# Fitting a helical minibinder to a bacterial tetratricopeptide repeat protein

The site on this bacterial tetratricopeptide repeat protein mixes two kinds of chemistry. Leucines and alanines offer nonpolar surface that favors close packing, while the aspartates and arginines among them need water or a polar partner. A binder has to cover the first kind without stranding the second.

Target sequence: MSLRKDFIERAIEQFVAAISSVLKARKEKRYGDARTLIRETALTVLGMEYGTLILADAESTSRLLGTASRVRMLAKLVREDGELMREQGDPLTADSRFLLSLELYLEAICMGLNPDTDDATAIAELRATTDTAALSERHQRMLSQA

Starting binder, 67 residues: SAERRRRLRRAFNRLAQPIRERFVALVESIQHGDDDDEDAEELAEEAAELIERLQELQRIYVELLRA

Predicted complex (target, then binder):
């Protein structure tokens, strides 16, 4: 197995474990731990500080991340962040995160992602629960074509 | 209201966009052109300043959403 394939497989495994840990921390109401895990995961797996990644718009962030798989990983992290904010009683921040997550999923699909069942479920929930009129024109067009 | 939130989001994005564009350009320059450590350090300092400006702009935006 090439060194590049070993690195990619380890990054995917690390991400899957991190998401499971974030979900566990959230269910146990350990929101600080969940936020720390999200930030650590972004830095370790995506190579950039999480706060920086979410300050850029989805199109710009997708360019920085470079691959559809990494954009999907960020979309999942941002969606979990939104769940944390919602459970902590900050629905305005949560809505902002959910919109960004939807935009990132759309960018990943534009980059060639073949969404799995979990991706399709997440996108359907985000479409149903966010104000999609608040999306940029680019992302509104992507939704109408899907 | 949803329309007020949409207007605020559009205004925030309009103000943030040139800052985001410069930030992305700086990050791309640092990643691809690092023959001169002094230039890379200056670019990194500017990138950090742009992040601070975006954070301040986002803080104001959140305050307006909550009002």
């Amino acid at each position: 197995m090439s060194l590049r394939k070993d690195f990619i497989e380890r990054a995917i495994e690390q991400f899957v474990a991190a998401i499971s840990s974030v979900l566990k921390a959230r269910k146990e109401k350990r929101y600080g731990d969940a936020r720390t895990l999200i930030r650590e995961t972004a830095l370790t797996v995506l190579g950039m500080e999480y706060g920086t990644l979410i300050l850029a718009d989805a199109e710009s962030t997708s360019r920085l991340l470079g691959t559809a798989s990494r954009v999907r990983m960020l979309a999942k992290l941002v969606r979990e962040d939104g769940e944390l904010m919602r459970e902590q009683g900050d629905p305005l921040t949560a809505d902002s995160r959910f919109l960004l997550s939807l935009e990132l999923y759309l960018e990943a699909i534009c980059m060639g992602l073949n969404p799995d069942t979990d991706d399709a479920t997440a996108i359907a929930e985000l479409r149903a629960t966010t104000d999609t009129a608040a999306l940029s024109e680019r992302h509104q067009r992507m939704l109408s074509q899907a | 209201s949803a329309e007020r939130r949409r207007r605020l989001r559009r205004a925030f994005n309009r103000l943030a966009q040139p800052i985001r564009e410069r930030f992305v350009a700086l990050v791309e320059s640092i990643q691809h052109g690092d023959d001169d450590d002094e230039d890379a350090e200056e670019l990194a300092e500017e990138a950090a300043e742009l992040i601070e400006r975006l954070q301040e702009l986002q803080r104001i935006y959140v305050e307006l959403l909550r009002a």

All structures and binding effects described here come from computation, and none is an experimental measurement.

The binder meets the target with two helices. On the first, Arg6 and Glu28 form salt bridges with target Asp131 and Arg63, Arg20 hydrogen-bonds to the backbone of target Leu55, and Phe23, Val24 and Val27 supply nonpolar contacts. The second lies against target Thr52 and Leu55, and its Arg66 pairs with target Asp90.

Each round changes the binder and compares the result with the parent, the best design up to that point.

## Round 1: positions 2 and 23

After changing alanine 2 to lysine and phenylalanine 23 to methionine, the modelled interface is plausibly more stable.

Both sit on the first helix. Lys2 only grazes target Asp131, as alanine did. Met23 keeps the contact with target Thr52 and adds Ala56, while binder Gln58 eases away from target Leu55. A flexible thioether chain may fit here better than a rigid ring, though the two changes are not tested apart. Both enter the parent.

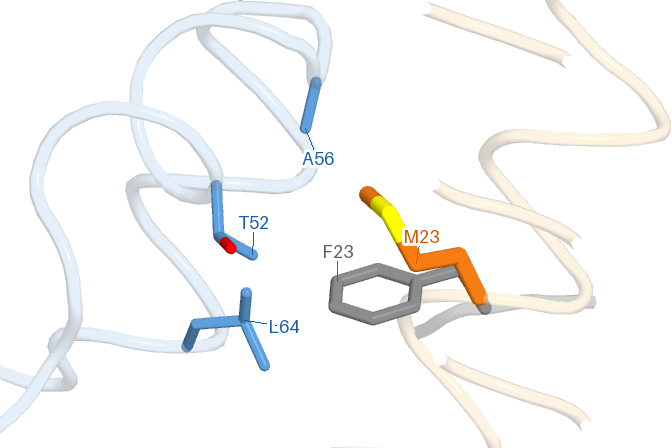
Phenylalanine 23 to methionine near target Thr52, Ala56 and Leu64, with the old side chain gray, the new one orange and target residues blue. Throughout, dashed lines are the polar contacts of just the one model drawn; the text counts only contacts that most of the models share.

## Round 2: positions 6, 20 and 55

Changing arginine 6 to asparagine, arginine 20 to lysine and glutamine 55 to arginine would seem to leave predicted affinity far lower.

No reliable bound arrangement emerges, so explanations rest on the parent's contacts. Asparagine cannot reproduce the salt bridge to target Asp131. Lysine keeps the charge at position 20 but lacks arginine's flat, branched tip, and position 55 now brings a positive charge beside target Leu55. Any of these could matter, and none is kept.

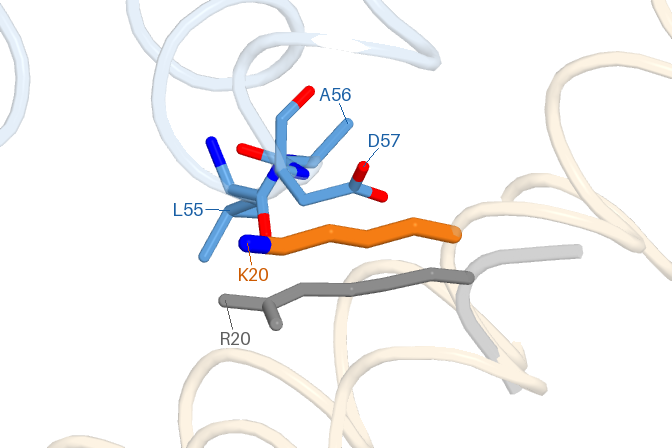
Arginine 20 to lysine, laid onto the parent's pose, near target Leu55, Ala56 and Asp57.

## Round 3: positions 58 and 66

Engineered into the parent, glutamine 58 to methionine and arginine 66 to tyrosine are predicted to loosen binding sharply.

The variant has no dependable docking position. On the parent's second helix, Gln58 hardly reaches target Leu55, whereas Arg66 pairs with target Asp90. Losing that charge pair is a reasonable suspect, but methionine may also contribute. The parent stays.

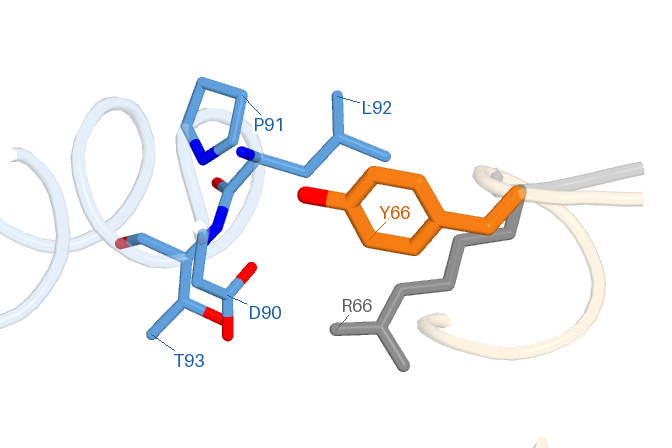
Arginine 66 to tyrosine, laid onto the parent's pose, near target Asp90, Leu92 and Thr93.

## Round 4: positions 9, 65 and 66

With arginine 9 to aspartate, leucine 65 to asparagine and arginine 66 to alanine included, the binder is expected to underperform the parent badly.

Its placement on the target is uncertain. In the parent, Arg9 rests on target Leu99, pairs with Glu103 and hydrogen-bonds to the Ala134 backbone. Aspartate would likely repel that glutamate. Ala66 also forfeits the bridge to target Asp90, and Asn65 puts a polar group near target Leu92. All three are dropped.

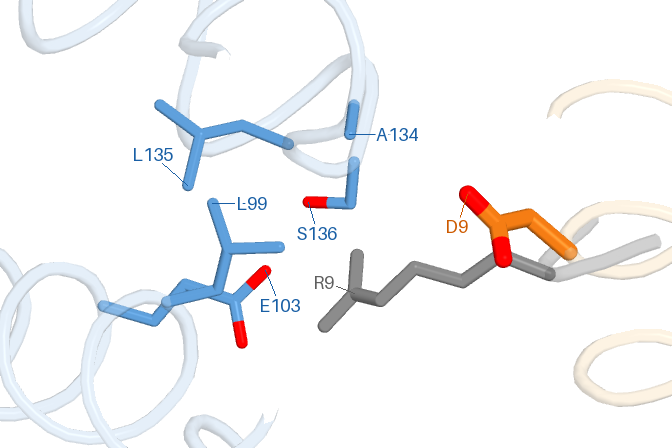
Arginine 9 to aspartate, laid onto the parent's pose, near target Leu99, Glu103 and Ala134.

## Round 5: position 58

Swapping glutamine 58 to glutamate leaves an about equally good predicted binder.

A marginal contact with target Leu55 gives way to a salt bridge with target Arg97. Charged groups must shed water to pair up, and that cost may cancel the attraction. The parent keeps glutamine.

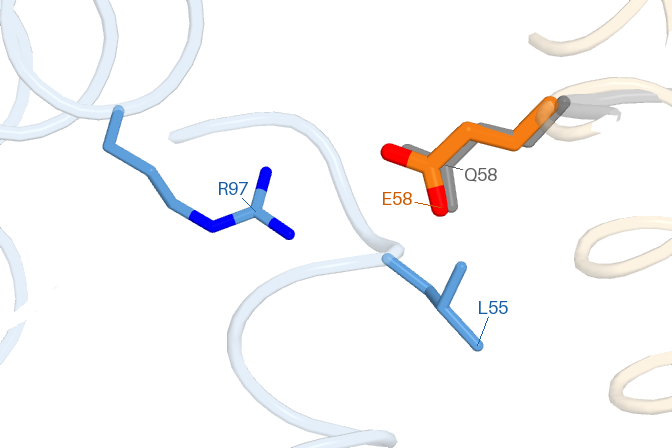
Glutamine 58 to glutamate near target Leu55 and Arg97.

## Round 6: position 27

Predicted binding after changing valine 27 to isoleucine is tentatively improved.

Valine touches target Leu64 from the first helix. Isoleucine, one carbon larger, holds that contact and also reaches target Met48. Covering more nonpolar surface probably explains the gain, and Ile27 joins the parent.

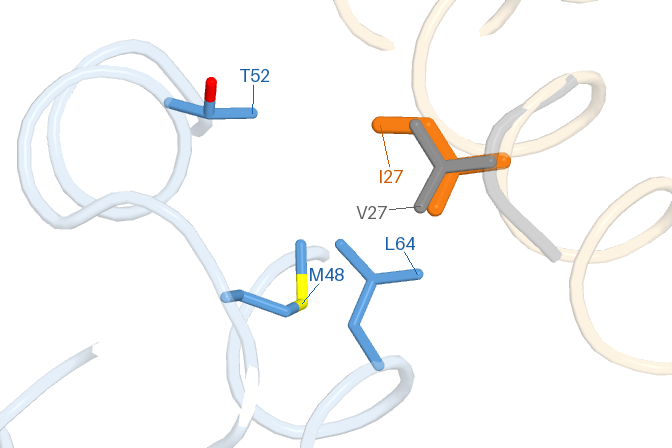
Valine 27 to isoleucine near target Met48, Thr52 and Leu64.

## Round 7: position 6

After changing arginine 6 to tyrosine, the modelled interface is plausibly much less stable.

Arginine pairs with target Asp131 and lies across Ala133 and Ala134. Tyrosine manages a hydrogen bond to the aspartate and retains only the Ala134 packing. One helical turn away, binder Arg9 loses its bridge to target Glu103. A neutral hydrogen bond appears to be a poor substitute for the charge pair, so Arg6 stays.

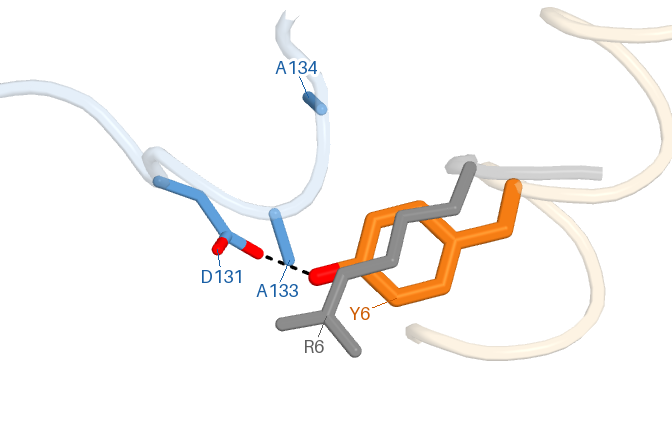
Arginine 6 to tyrosine near target Asp131, Ala133 and Ala134.

## Round 8: positions 5, 6 and 65

It would seem that arginine 5 to asparagine, arginine 6 to phenylalanine and leucine 65 to isoleucine leave computed affinity far lower.

No trustworthy complex results. The parent's Arg5 and Leu65 only brush target Leu92, but Phe6 leaves target Asp131 without its partner. That fits round 7, although the other changes cannot be cleared. The variant is set aside.

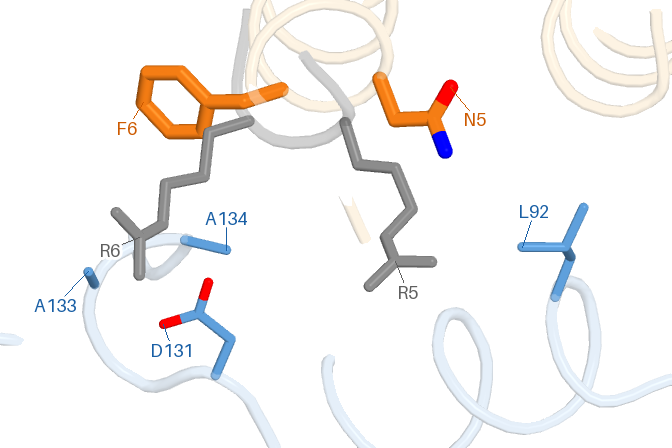
Arginine 6 to phenylalanine and arginine 5 to asparagine, with target Leu92, Asp131, Ala133 and Ala134.

## Round 9: positions 17, 24 and 28

Built into the parent, glutamine 17 to histidine, valine 24 to isoleucine and glutamate 28 to asparagine loosen predicted binding.

All lie on the first helix. His17 loses glutamine's hydrogen bond to target Asp57. Asn28 gives up the bridge to target Arg63 and most contact with Leu64. Ile24 adds target Ala56 to its contacts, and binder Glu21 gains a hydrogen bond to target Ser60, but the losses apparently outweigh these gains. None is retained.

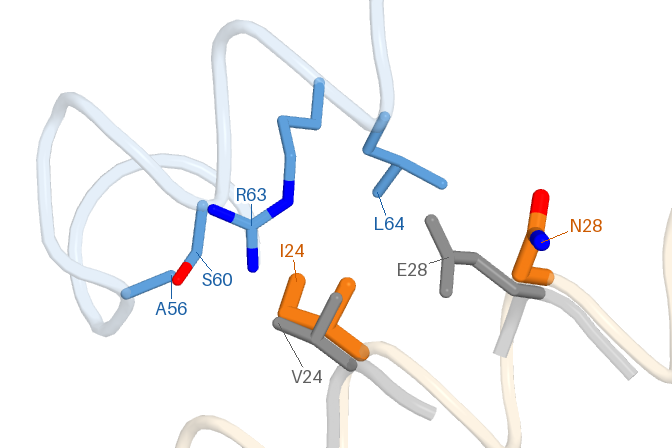
Valine 24 to isoleucine and glutamate 28 to asparagine near target Ala56, Ser60, Arg63 and Leu64.

## Round 10: position 20

As long as it carries the change of arginine 20 to valine, the binder is expected to trail the parent.

Valine still touches target Ala56, but cannot reach Asp57 or hydrogen-bond to the Leu55 backbone. Binder Gln17, Met23 and Val24 also lose contacts, while Ile51 and Gln58 gain packing. Arginine may therefore help seat the whole first helix, and it remains.

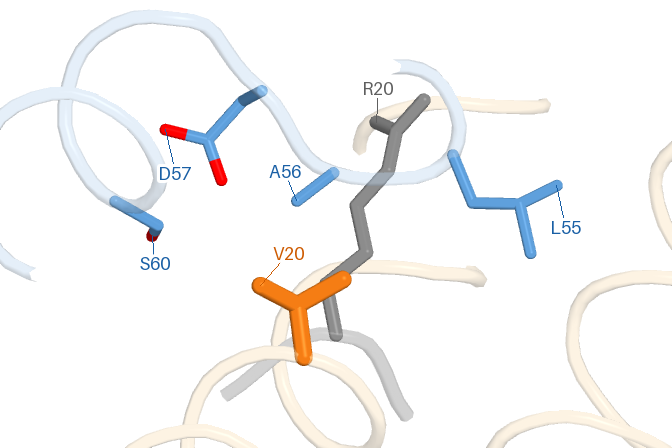
Arginine 20 to valine near target Leu55, Ala56, Asp57 and Ser60.

## Round 11: position 20

Swapping arginine 20 to isoleucine gives a much weaker predicted binder.

This time no bound arrangement is convincing. Like valine, isoleucine has no side-chain donor for the backbone of target Leu55, so extra nonpolar bulk seems no replacement for arginine. The contacts do not show why it fares worse than valine. The parent stands.

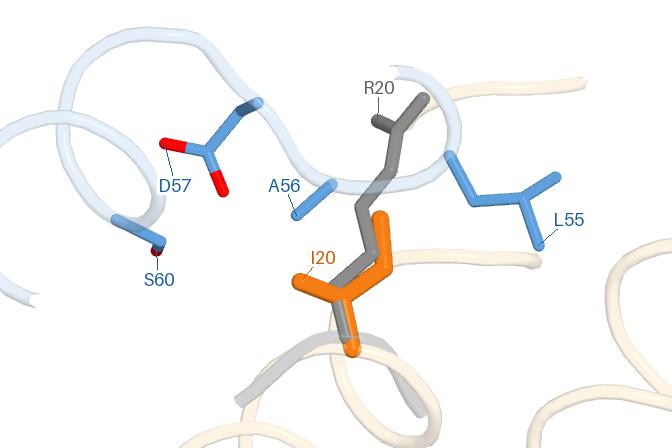
Arginine 20 to isoleucine, laid onto the parent's pose, near target Leu55, Ala56, Asp57 and Ser60.

## Round 12: positions 55, 58 and 62

With glutamine 55 to glutamate, glutamine 58 to glutamate and valine 62 to isoleucine, computed binding is tentatively improved.

Along the second helix, Glu55 rests on target Leu55 as glutamine did, and Glu58 pairs with target Arg97. Ile62 reaches target Leu92, where valine had no steady contact, and binder Leu65 and Arg66 close onto the same leucine. Binder Ile27 lets go of target Leu64.

Since Glu58 alone made little difference, the packing around target Leu92 is an attractive explanation, but it is not isolated. All three changes are carried forward.

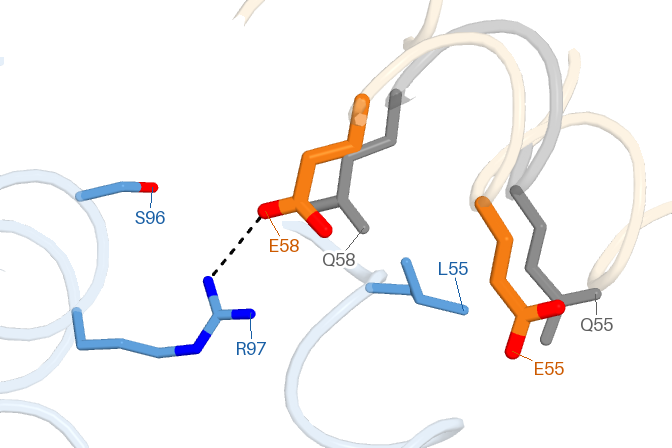
Glutamine 58 to glutamate and glutamine 55 to glutamate near target Leu55, Ser96 and Arg97.

## Round 13: position 65

The predicted interface after changing leucine 65 to isoleucine is plausibly less stable.

Both isomers touch target Leu92, and binder Ile27 even regains target Leu64, so the contacts do not explain the decline. Isoleucine branches nearer the backbone, which might suit this helix end less well. Leu65 is retained.

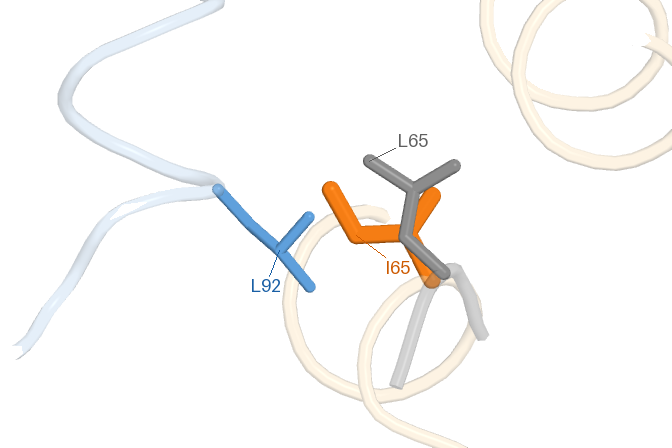
Leucine 65 to isoleucine beside target Leu92.

## Round 14: positions 6, 27 and 55

Together, arginine 6 to phenylalanine, isoleucine 27 to threonine and glutamate 55 to glutamine would seem to leave predicted affinity much lower.

Phe6 loses the bridge to target Asp131 and merely skims Ala133. The smaller, more polar Thr27 touches target Leu64 instead of Met48, while Gln55 stays on target Leu55. Binder Arg9, Arg20 and Ile51 also shed packing. Position 6 is again a likely contributor, though not the only candidate. The parent is unchanged.

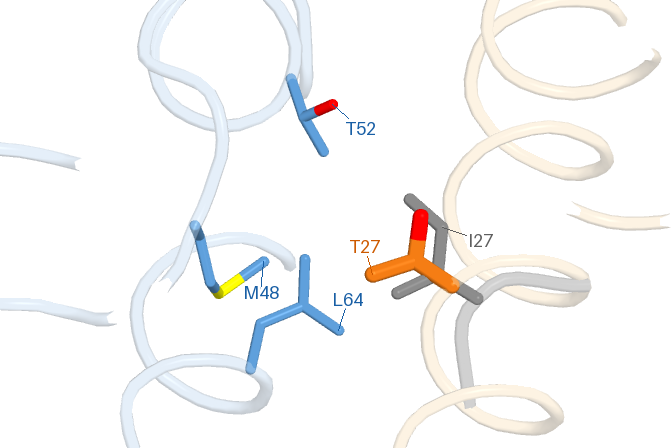
Isoleucine 27 to threonine near target Met48, Thr52 and Leu64.

## Round 15: positions 9, 20 and 23

Introduced into the parent, arginine 9 to methionine, arginine 20 to leucine and methionine 23 to leucine greatly loosen modelled binding.

The variant cannot be placed with confidence. Nonpolar side chains cannot replace Arg9's bonds to target Glu103 and Ala134, or Arg20's bond to target Leu55. Those losses could obscure any effect of Leu23, at a position that contacts target Ala56 in the parent. None is adopted.

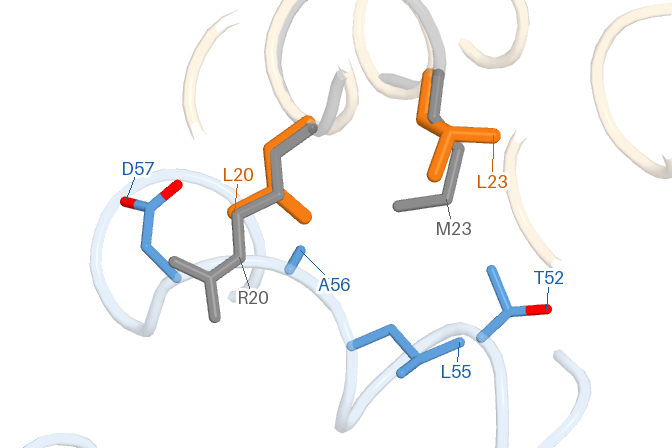
Arginine 20 to leucine and methionine 23 to leucine, laid onto the parent's pose, near target Thr52, Leu55, Ala56 and Asp57.

## Round 16: position 51

Provided it includes the change of isoleucine 51 to valine, the binder is expected to outbind the parent.

On the second helix, valine keeps the contact with target Thr52 but gives up Leu55, while binder Ile27 recovers target Leu64. Trimming one side chain may let its neighbors settle better, although that recovered contact brought no net gain in round 13. Val51 enters the parent.

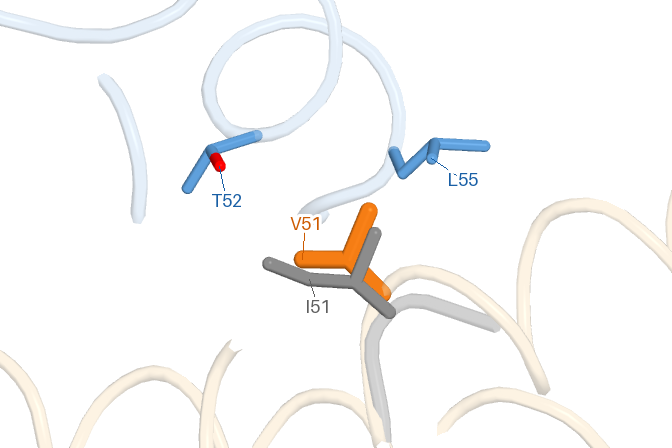
Isoleucine 51 to valine near target Thr52 and Leu55.

## Round 17: positions 29 and 60

Swapping serine 29 to arginine and isoleucine 60 to glutamine leaves predicted binding about as strong as before.

These positions, one on each helix, make no lasting target contact before or after, which probably explains the tolerance. Neither change is kept.

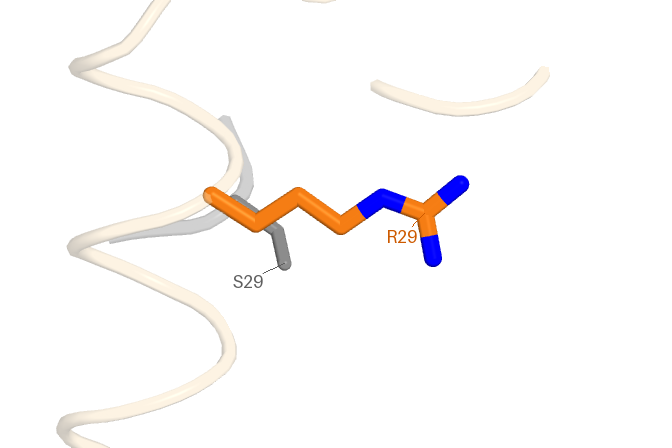
Serine 29 to arginine, with no target residue close enough to draw.

## Round 18: position 34

Modelled binding after changing aspartate 34 to lysine is, tentatively, unchanged.

This charge reversal lies in the loop between the helices, where neither side chain steadily meets the target. Binder Gln17 loses its hydrogen bond to target Asp57, suggesting that this bond is not essential. The parent keeps aspartate.

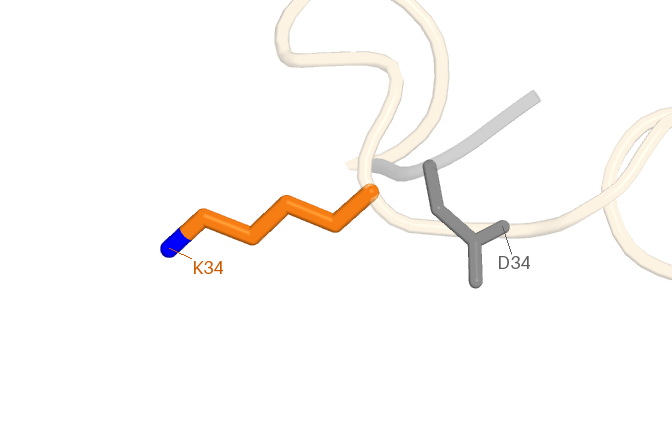
Aspartate 34 to lysine, with no target residue near enough to show.

## Round 19: position 54

After changing leucine 54 to aspartate, the computed interface is plausibly far less stable.

No credible binding arrangement remains. In the parent, Leu54 on the second helix nestles against target Leu55. Aspartate would remove that nonpolar contact and probably bury a charge, and it also favors helices less. The change is discarded.

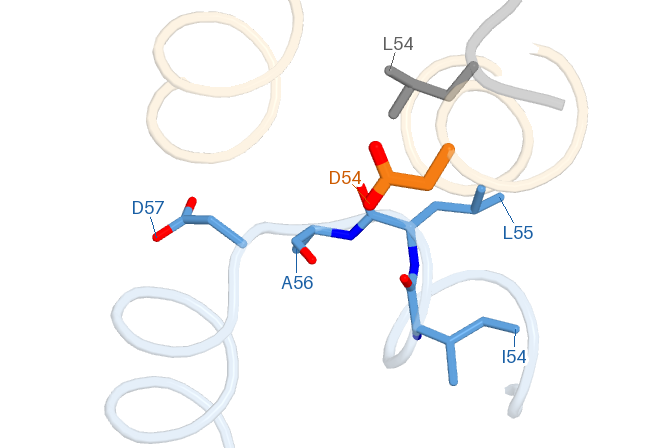
Leucine 54 to aspartate, laid onto the parent's pose, near target Ile54, Leu55, Ala56 and Asp57.

## The resulting design

The best design is the parent established in round 16: SKERRRRLRRAFNRLAQPIRERMVALIESIQHGDDDDEDAEELAEEAAELVERLEELERIYIELLRA

It carries Lys2, Met23, Ile27, Val51, Glu55, Glu58 and Ile62. Its interface is modelled with confidence, and it is predicted to bind far better than the starting design.

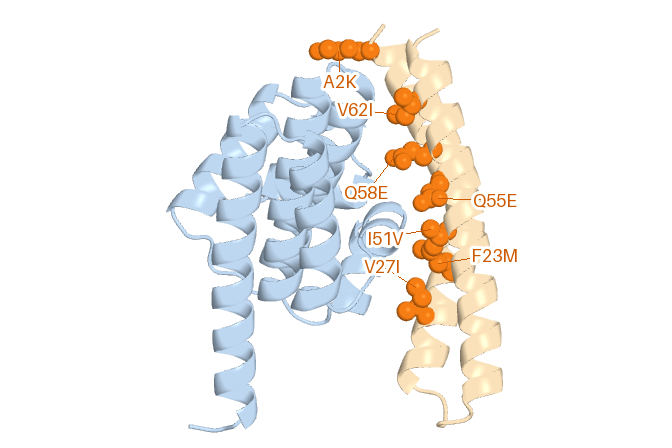
The final complex, with the target pale blue, the binder pale orange and side chains that differ from the start as orange spheres.

## What this target wants

The predictions favor long, charged side chains at specific polar sites. The clearest cases are binder Arg6, paired with target Asp131, and Arg20, bonded to the backbone of target Leu55. They also favor keeping binder Arg9, Glu28 and Arg66 opposite target Glu103, Arg63 and Asp90, though these are only changed in combinations. Binder Glu58 pairs with target Arg97 but offers little alone.

Elsewhere the predictions favor carefully sized nonpolar residues: binder Ile27 against target Met48 and Leu64, Val51 against Thr52, Leu54 against Leu55, and Leu65 against Leu92. Binder Met23 and Ile62 fit this pattern, but each arrives with other changes.

They argue against aromatic rings at binder position 6, branched hydrocarbons at 20, aspartate at 54 and isoleucine at 65. The changes tried at positions 29, 34 and 60, away from the target, make little predicted difference.